Mutating a nanobody against flavodoxin

The target is a bacterial flavodoxin: MMKTVIVYGSTTGNCQKAAEAIAEAIGGADLQEVSGVDFSTLDHDLIILGSSTWGVGDLQDDWEGKISELEDADFGDKKIALFGTGDQYGYSSSFVDAIGKIYNALKNKDNVVGRVDVEGFSFDSSEAVVDGKFVGLPLDYDNDEAKAEEDIASWVEKLKG

The starting nanobody, numbered sequentially rather than by an antibody scheme: QVQLQESGGGLVQPGGSLRLSCAASGRGAVLLLAGWFRQAPGKGREFVASIGYTGDYTDYTDSVKGRFTISRDNAKNTMYLQMNNLKPEDTATYYCARLRATRYGLLEEDADHWGQGTQVTVSS

Predicted complex (target, then binder):
């Protein structure tokens, strides 16, 4: 079993719900709110980073306070997976942009795993799409919670192997 | 809304085996964390075993370790409990449950959906 930490930032609770659901699916992950995290002390094999998207494409507030610390973090050869919550219909031009902002802050983007095909989502644009794929898992709890949990299940299977 | 349906209970002699199944259907049938509880007459529901979606995480109450094996077939949305070397004290109604734990707690209150139960009776 890969030792896993999930670091999340959530304002409305959807990203916390998503983080908890991912932890349930893995069945042993540590959960940490981003506001209290020290990236330099994480001793896990897989680091999962998640944020809600606020306003027009903005990072969640606690993440904004930590993004420079993330930019300075060196995760070595650890695997990194990203997720984010958003509203694909209500914010279709900035859908899950926070995933993209976290990705861009990472020193070693080659460590990122768990990219997701854009099929199955209805949106106009997203900073999270790089080279035709999401760099992490988009989750739309506001519009379809059951699909979000199905996507989590499929995603964690991909992370396992 | 998710529905959980147990099957496979019955009457068995001490030392025998049974395999319980829990089929999930409906909206929300993908169970990210799931498990089995049991209830003997006059007692509360007690945790038996749990399994994460990938199957890599499993947990068991001490009294069943080495005798019971939890597994799942995600293509069928079905969870299983293989019960070997059954003892009279295993006699209970067995319930499958969808677990929604925010911490590692394996208590009745960690479940948000239950099946109807299946009776397992171990008697000579």

All structures and binding effects described here come from prediction, not from measurement.

The first design, Arg27→Leu/Arg98→Ser/Leu99→Phe, scores far below the starting nanobody, which stays as the current lead. In CDR1, Arg27 forms a salt bridge with target Asp144 and rests against Ala146, whereas the two CDR3 residues hardly engage the target. Leucine cannot keep that charge pair, a plausible reason why no reliable pose emerges, though the other mutations may contribute.

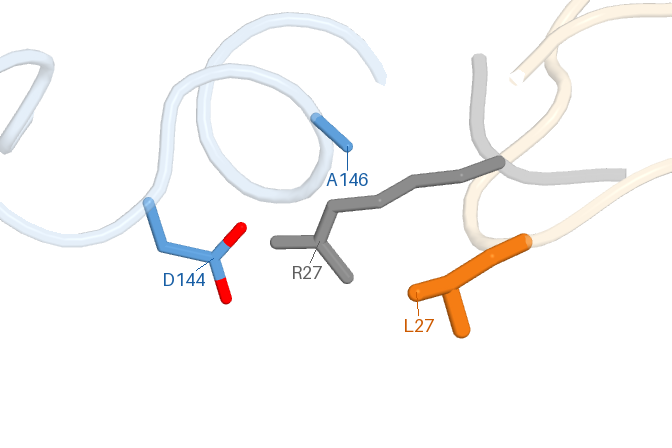
Arg27→Leu overlaid on the earlier pose near target Asp144 and Ala146, with the old side chain gray, the new one orange and target residues blue. These views use one predicted model apiece and draw its polar contacts as dashes; the text goes by what most predictions agree on, which may be fewer bonds.

Leu32→Pro/Arg100→Met is a much poorer predicted binder, with no dependable placement on the target. Leu32 in CDR1 lies across two target helices, touching Ala21 and Ala25 on one and Glu149, Ile152 and Ala153 on the other. Arg100 in CDR3 links the same helices through salt bridges to Glu24 and Glu149. Proline shortens the hydrophobic reach and methionine removes the charge, so either could be responsible.

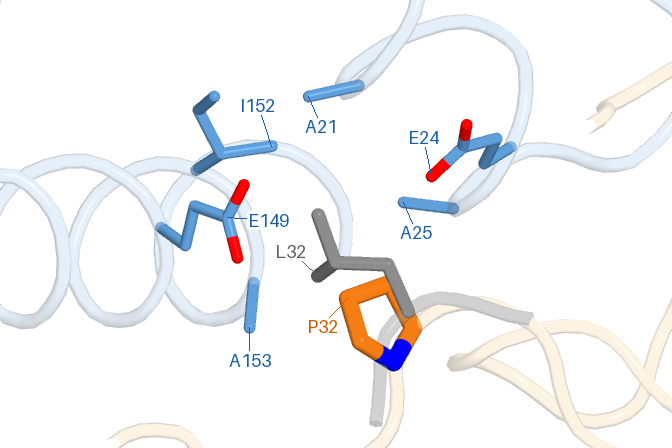
Leu32→Pro overlaid on the earlier pose, among target Ala21, Ala25, Ile152 and Ala153.

Leu32→Val/Tyr104→Lys is expected to be a far weaker binder too, and its orientation is uncertain. Tyr104 in CDR3 has no consistent target contact, so suspicion falls on position 32, where the shorter valine may not span the two helices. An indirect effect of lysine on CDR3 remains possible.

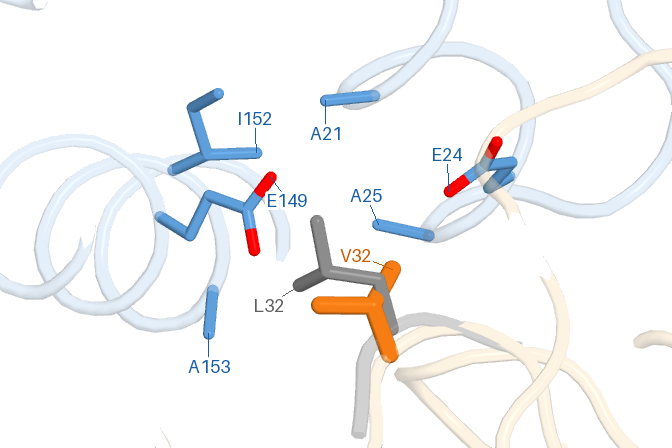
Leu32→Val on the earlier pose, with target Ala21, Ala25, Ile152 and Ala153.

With Val30→Ile/Leu99→Ile/Leu106→Ile, the modelled interface improves greatly, and this becomes the current lead. In CDR1, Val30 touches only target Glu150, while isoleucine also reaches Glu149 and Ala153. In CDR3, residue 99 still just grazes Glu24 and residue 106 still has no consistent contact. Elsewhere, binder Ala101 gains a backbone hydrogen bond to Glu24, Arg100 packs against that glutamate and Thr54 meets Glu157, although Leu32 loses Ile152. The CDR3 isoleucines may help shape the loop, but the three mutations cannot be credited separately.

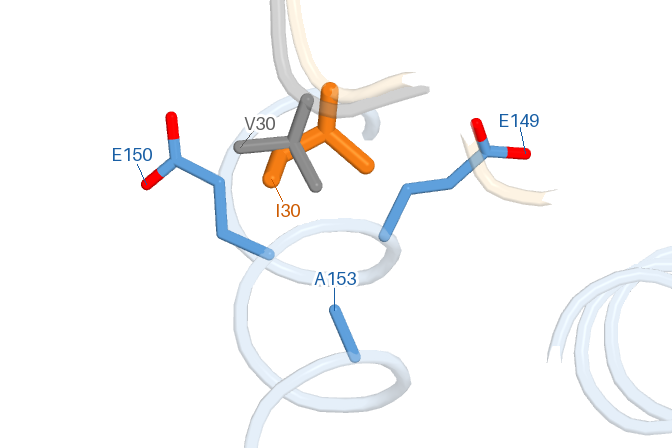
Val30→Ile beside target Glu149, Glu150 and Ala153.

Leu32→Ile/Tyr53→Lys/Tyr57→Gly scores far below the current lead and yields no trustworthy pose. In CDR2, Tyr53 lies against target Ala25, Ala153 and Glu157, with a main-chain hydrogen bond to Ala25, and Tyr57 covers target Gly27 and Gly28. Such small residues leave flat surfaces that suit aromatic rings. Both rings go here, and the branching at position 32 changes too, so there are several possible causes.

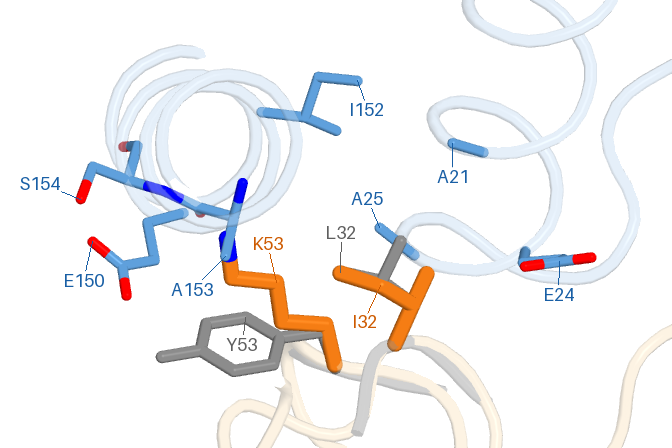
Leu32→Ile/Tyr53→Lys overlaid on the earlier pose, near target Ala21, Ala25, Ile152 and Ala153.

Ile30→Val/Gly52→Ser is a better predicted binder and takes over as the current lead. The restored valine gives up target Ala153 but keeps Glu149 and Glu150. In CDR2, Gly52 only brushes Glu24 and Ala25, whereas serine hydrogen-bonds to the backbone of Ile26. Binder Thr54 adds hydrogen bonds to the backbones of Ala25 and Ile26 while losing Glu157; Arg27 picks up Ala146, and Arg100 loses its packing on Glu24. Closer pairing of CDR2 with the end of the target helix probably explains the gain, and isoleucine at position 30 proves dispensable.

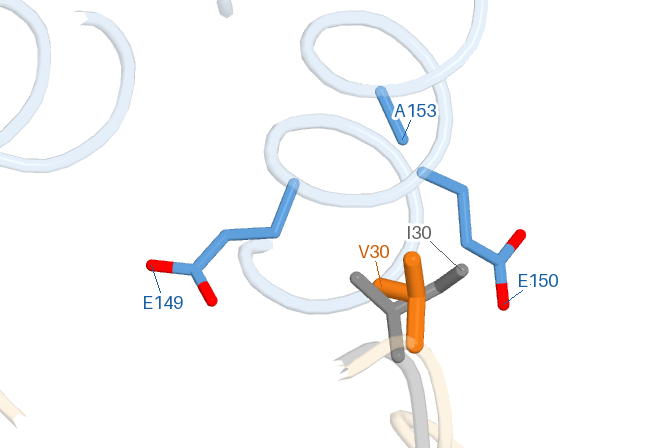
Ile30→Val next to target Glu149, Glu150 and Ala153.

The modelled interface deteriorates sharply with Tyr53→Pro/Arg100→Lys, leaving the nanobody without a clear position. Proline removes both the ring and the backbone NH of residue 53, which could break the main-chain pairing with target Ala25. Lysine keeps the positive charge, but may span Glu24 and Glu149 less well than arginine's broad guanidinium group.

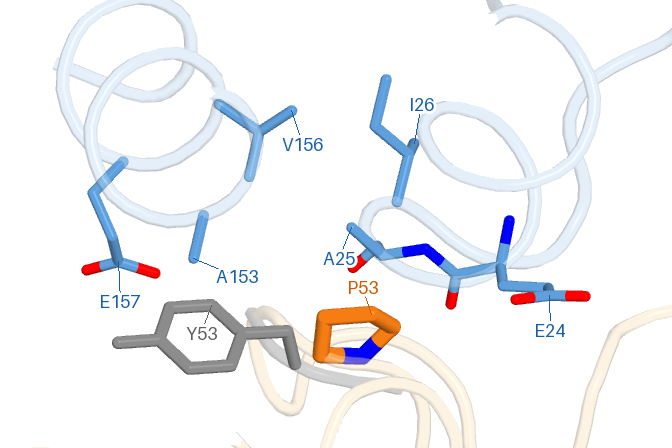
Tyr53→Pro on the earlier pose, facing target Ala25, Ala153 and Glu157.

Leu33→Phe/Tyr53→Leu/Ile99→Val is expected to be a much weaker binder, again without a reliable pose. Leu33 in CDR1 sits against target Glu24, where a ring may fit badly, and leucine at position 53 offers less flat surface than tyrosine. Ile99 scarcely touches the target, though it could matter for loop shape.

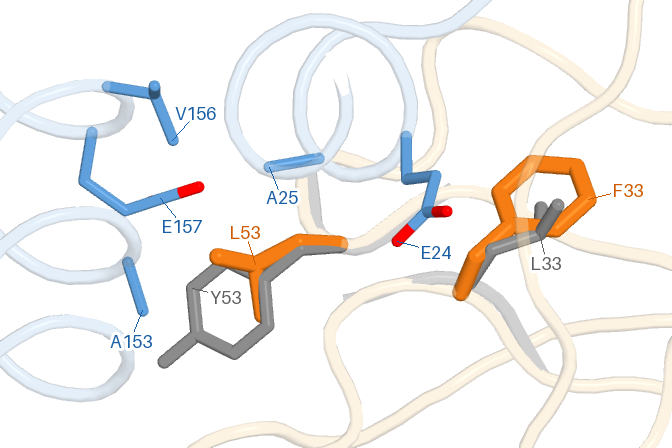
Tyr53→Leu/Leu33→Phe overlaid on the earlier pose, with target Glu24, Ala25, Ala153 and Glu157.

Leu33→His scores far below the current lead. This single mutation is enough to make the pose uncertain, although the leucine's only target partner is Glu24. Histidine might seem a reasonable neighbour for a glutamate, but the site appears to prefer an aliphatic side chain to a ring, perhaps because it also supports the nanobody's own loops.

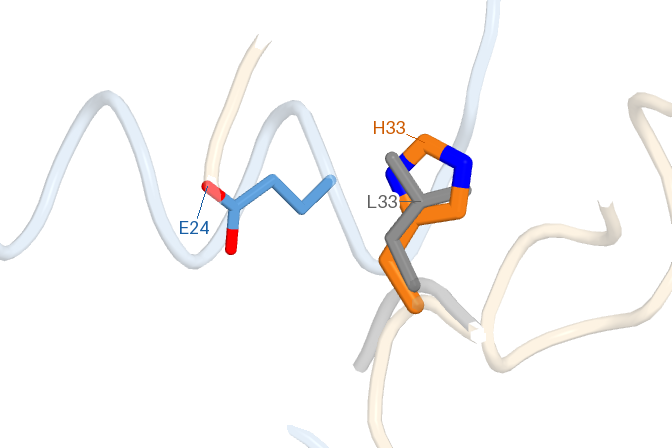
Leu33→His on the earlier pose, beside target Glu24.

Asp56→Ile/Ala101→His is a far poorer predicted binder, and no convincing complex forms in the model. Asp56 in CDR2 touches target Met1 and makes a salt bridge with Lys160, which isoleucine cannot replace. Ala101 binds Glu24 through its backbone, a bond histidine could in principle keep, so the lost charge is the more obvious suspect.

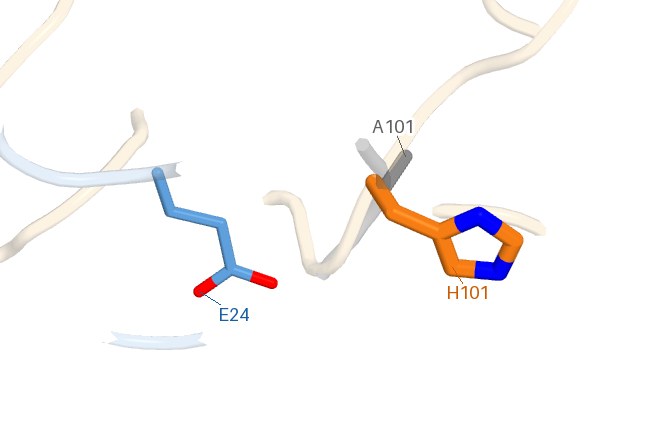
Ala101→His overlaid on the earlier pose at target Glu24.

With Tyr53→Arg/Asp56→Trp/Arg100→Tyr, the modelled interface deteriorates severely and the pose is unresolved. The nanobody gives up its salt bridges to target Lys160, Glu24 and Glu149 along with the ring at position 53. A new arginine on this acidic surface evidently does not compensate, suggesting that the placement of charges matters.

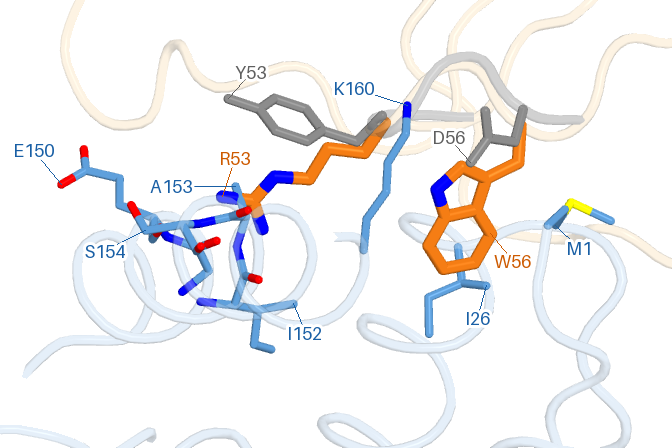
Tyr53→Arg/Asp56→Trp on the earlier pose, near target Met1, Glu149, Ala153 and Lys160.

Gly28→Val/Tyr53→Ile/Ile99→Arg also scores far below the current lead, with no settled orientation. Binder Gly28 in CDR1 only skims target Ala146 and Glu150, but valine could restrict the loop's backbone. Isoleucine removes the Tyr53 ring, and arginine puts a charge into a hydrophobic CDR3 position. Their effects cannot be separated.

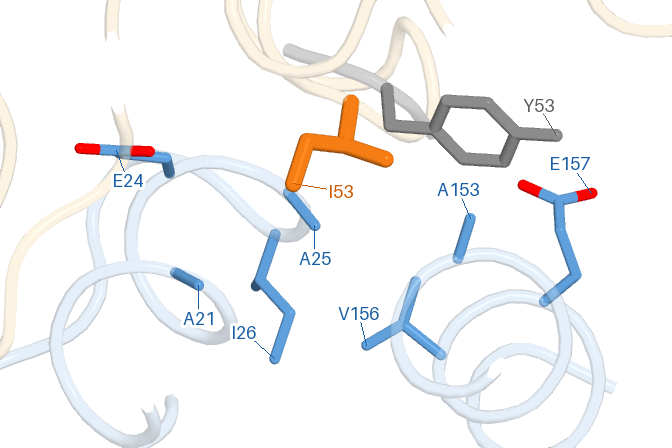
Tyr53→Ile overlaid on the earlier pose, with target Ala25, Ala153 and Glu157.

Ala101→Asn scores about level with the current lead and is not carried forward. The backbone hydrogen bond to target Glu24 survives, while binder Leu32 loses its contact with that residue. Position 101 seems to work through its main chain, tolerating a small polar side chain without benefiting from it.

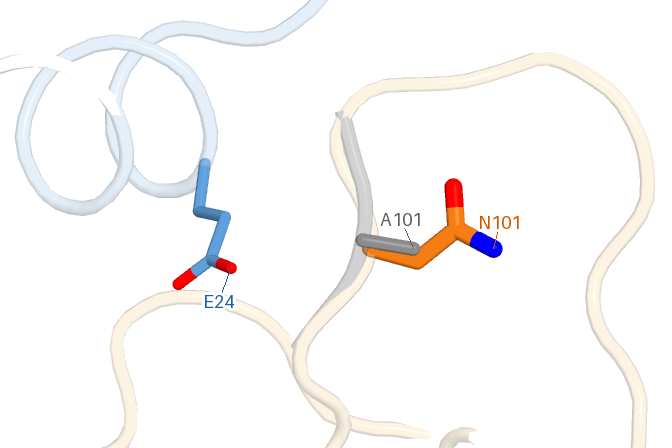
Ala101→Asn beside target Glu24.

Leu33→Tyr/Thr102→Ser is expected to be a far weaker binder and cannot be placed with confidence. Thr102 in CDR3 rests on target Glu20 and on Leu31 in a strand, and serine lacks the methyl group that may supply that packing. Tyrosine also puts another ring against Glu24, which could suffice given the histidine result.

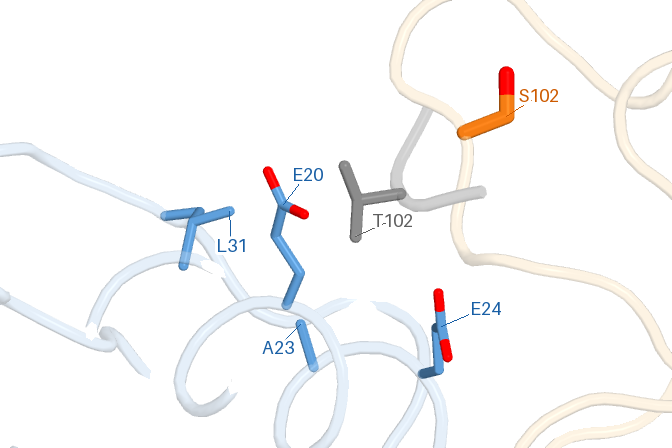
Thr102→Ser on the earlier pose, near target Glu20, Ala23, Glu24 and Leu31.

Ser52→Pro scores above the current lead and replaces it. The serine's hydrogen bond to target Ile26 gives way to proline packing against Ile26 and Gly27. Binder Thr54 gains a further hydrogen bond to the Ala25 backbone, and Asp56 gains one to the Met1 backbone. Asp56 packs less on Lys160 but keeps the salt bridge, and Leu32 loses Glu24. The proline probably holds CDR2 in a shape that suits the target's main chain, outweighing the bond it gives up.

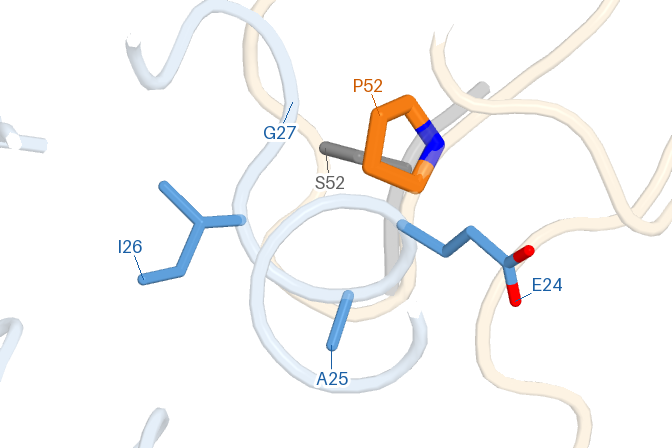
Ser52→Pro with target Glu24, Ala25, Ile26 and Gly27.

Val30→Thr/Leu33→Tyr is a much poorer predicted binder, lacking any dependable pose. Threonine is close in shape to the valine that touches target Glu150, though more polar. Tyrosine again replaces the leucine against Glu24 and is the likelier cause, since every design with a ring there has fared badly.

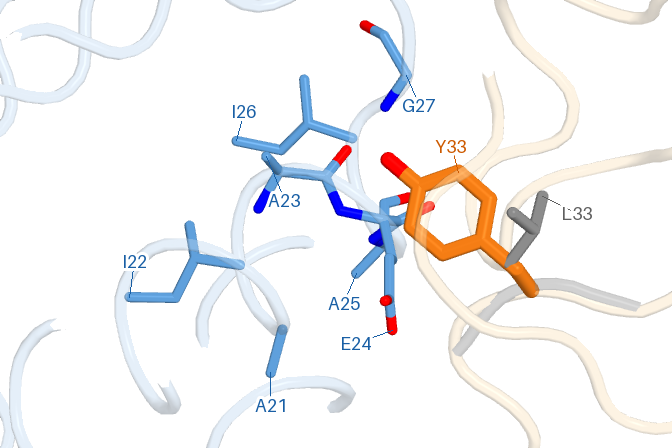
Leu33→Tyr overlaid on the earlier pose, along the target stretch from Ala21 to Gly27.

Val30→Lys/Pro52→Asn/Thr54→Arg scores far below the current lead, and its placement is uncertain. Thr54 hydrogen-bonds to the backbones of target Ala25 and Ile26, packs against Val156 and Lys160, and bonds to Lys160 through its own backbone. Arginine would remove the hydroxyl and bring a bulky positive group near that lysine, while asparagine gives up the proline's rigidity. Lysine at position 30 might pair with Glu150, but no benefit shows in this combination.

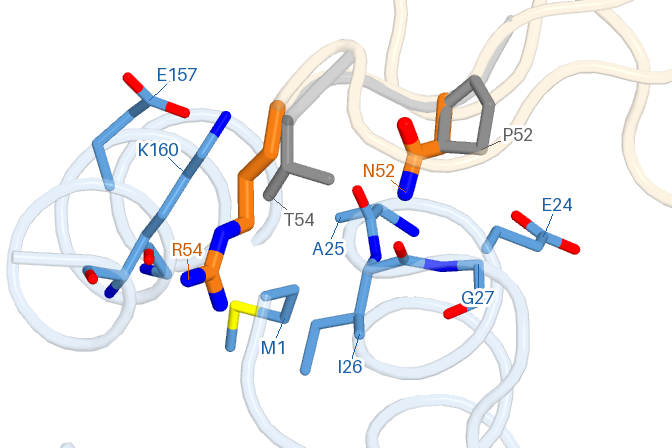
Thr54→Arg/Pro52→Asn on the earlier pose, near target Ala25, Ile26, Gly27, Val156 and Lys160.

The best design overall is the one produced by Ser52→Pro, which differs from the start by Gly52→Pro/Leu99→Ile/Leu106→Ile. It is expected to be a much stronger binder than the starting nanobody, and its interface is modelled with confidence.

Its sequence is: QVQLQESGGGLVQPGGSLRLSCAASGRGAVLLLAGWFRQAPGKGREFVASIPYTGDYTDYTDSVKGRFTISRDNAKNTMYLQMNNLKPEDTATYYCARIRATRYGILEEDADHWGQGTQVTVSS

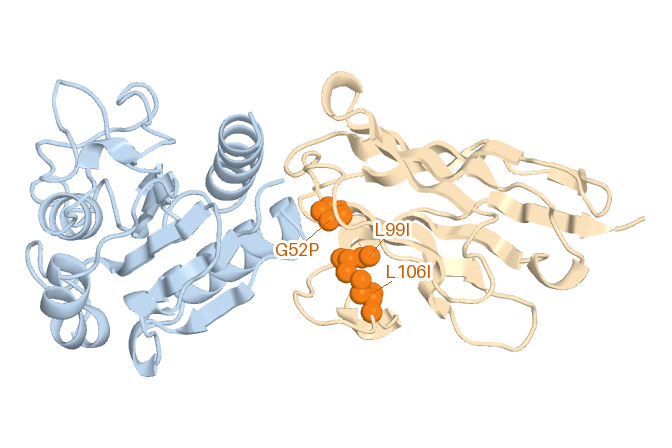
The final complex, with the target pale blue, the binder pale orange and side chains that differ from the start as orange spheres.

The predictions favor a binder that covers the alanine-rich patch between two flavodoxin helices and pairs with the charges around it. At the centre, they favor leucine at binder position 32, tyrosine at 53 and leucine at 33, against target Glu24. In CDR2, proline at 52 and threonine at 54 fit the target backbone from Ala25 to Gly27, with Tyr57 covering the target's glycines. Around the edge, binder Arg27 pairs with Asp144, Arg100 with Glu24 and Glu149, and Asp56 with Lys160. In CDR3, alanine or asparagine at 101 keeps a backbone bond to Glu24, and Thr102 reaches target Glu20 and Leu31. Valine suffices at binder position 30, and isoleucines at 99 and 106 accompany the large predicted gain despite making almost no contact.

The predictions argue against rings at binder position 33, replacing Leu32 or Tyr53, putting a bulky cation at 54, and giving up the salt bridges. Of these, only histidine at 33 is tested alone; the rest are inferred from combined mutations.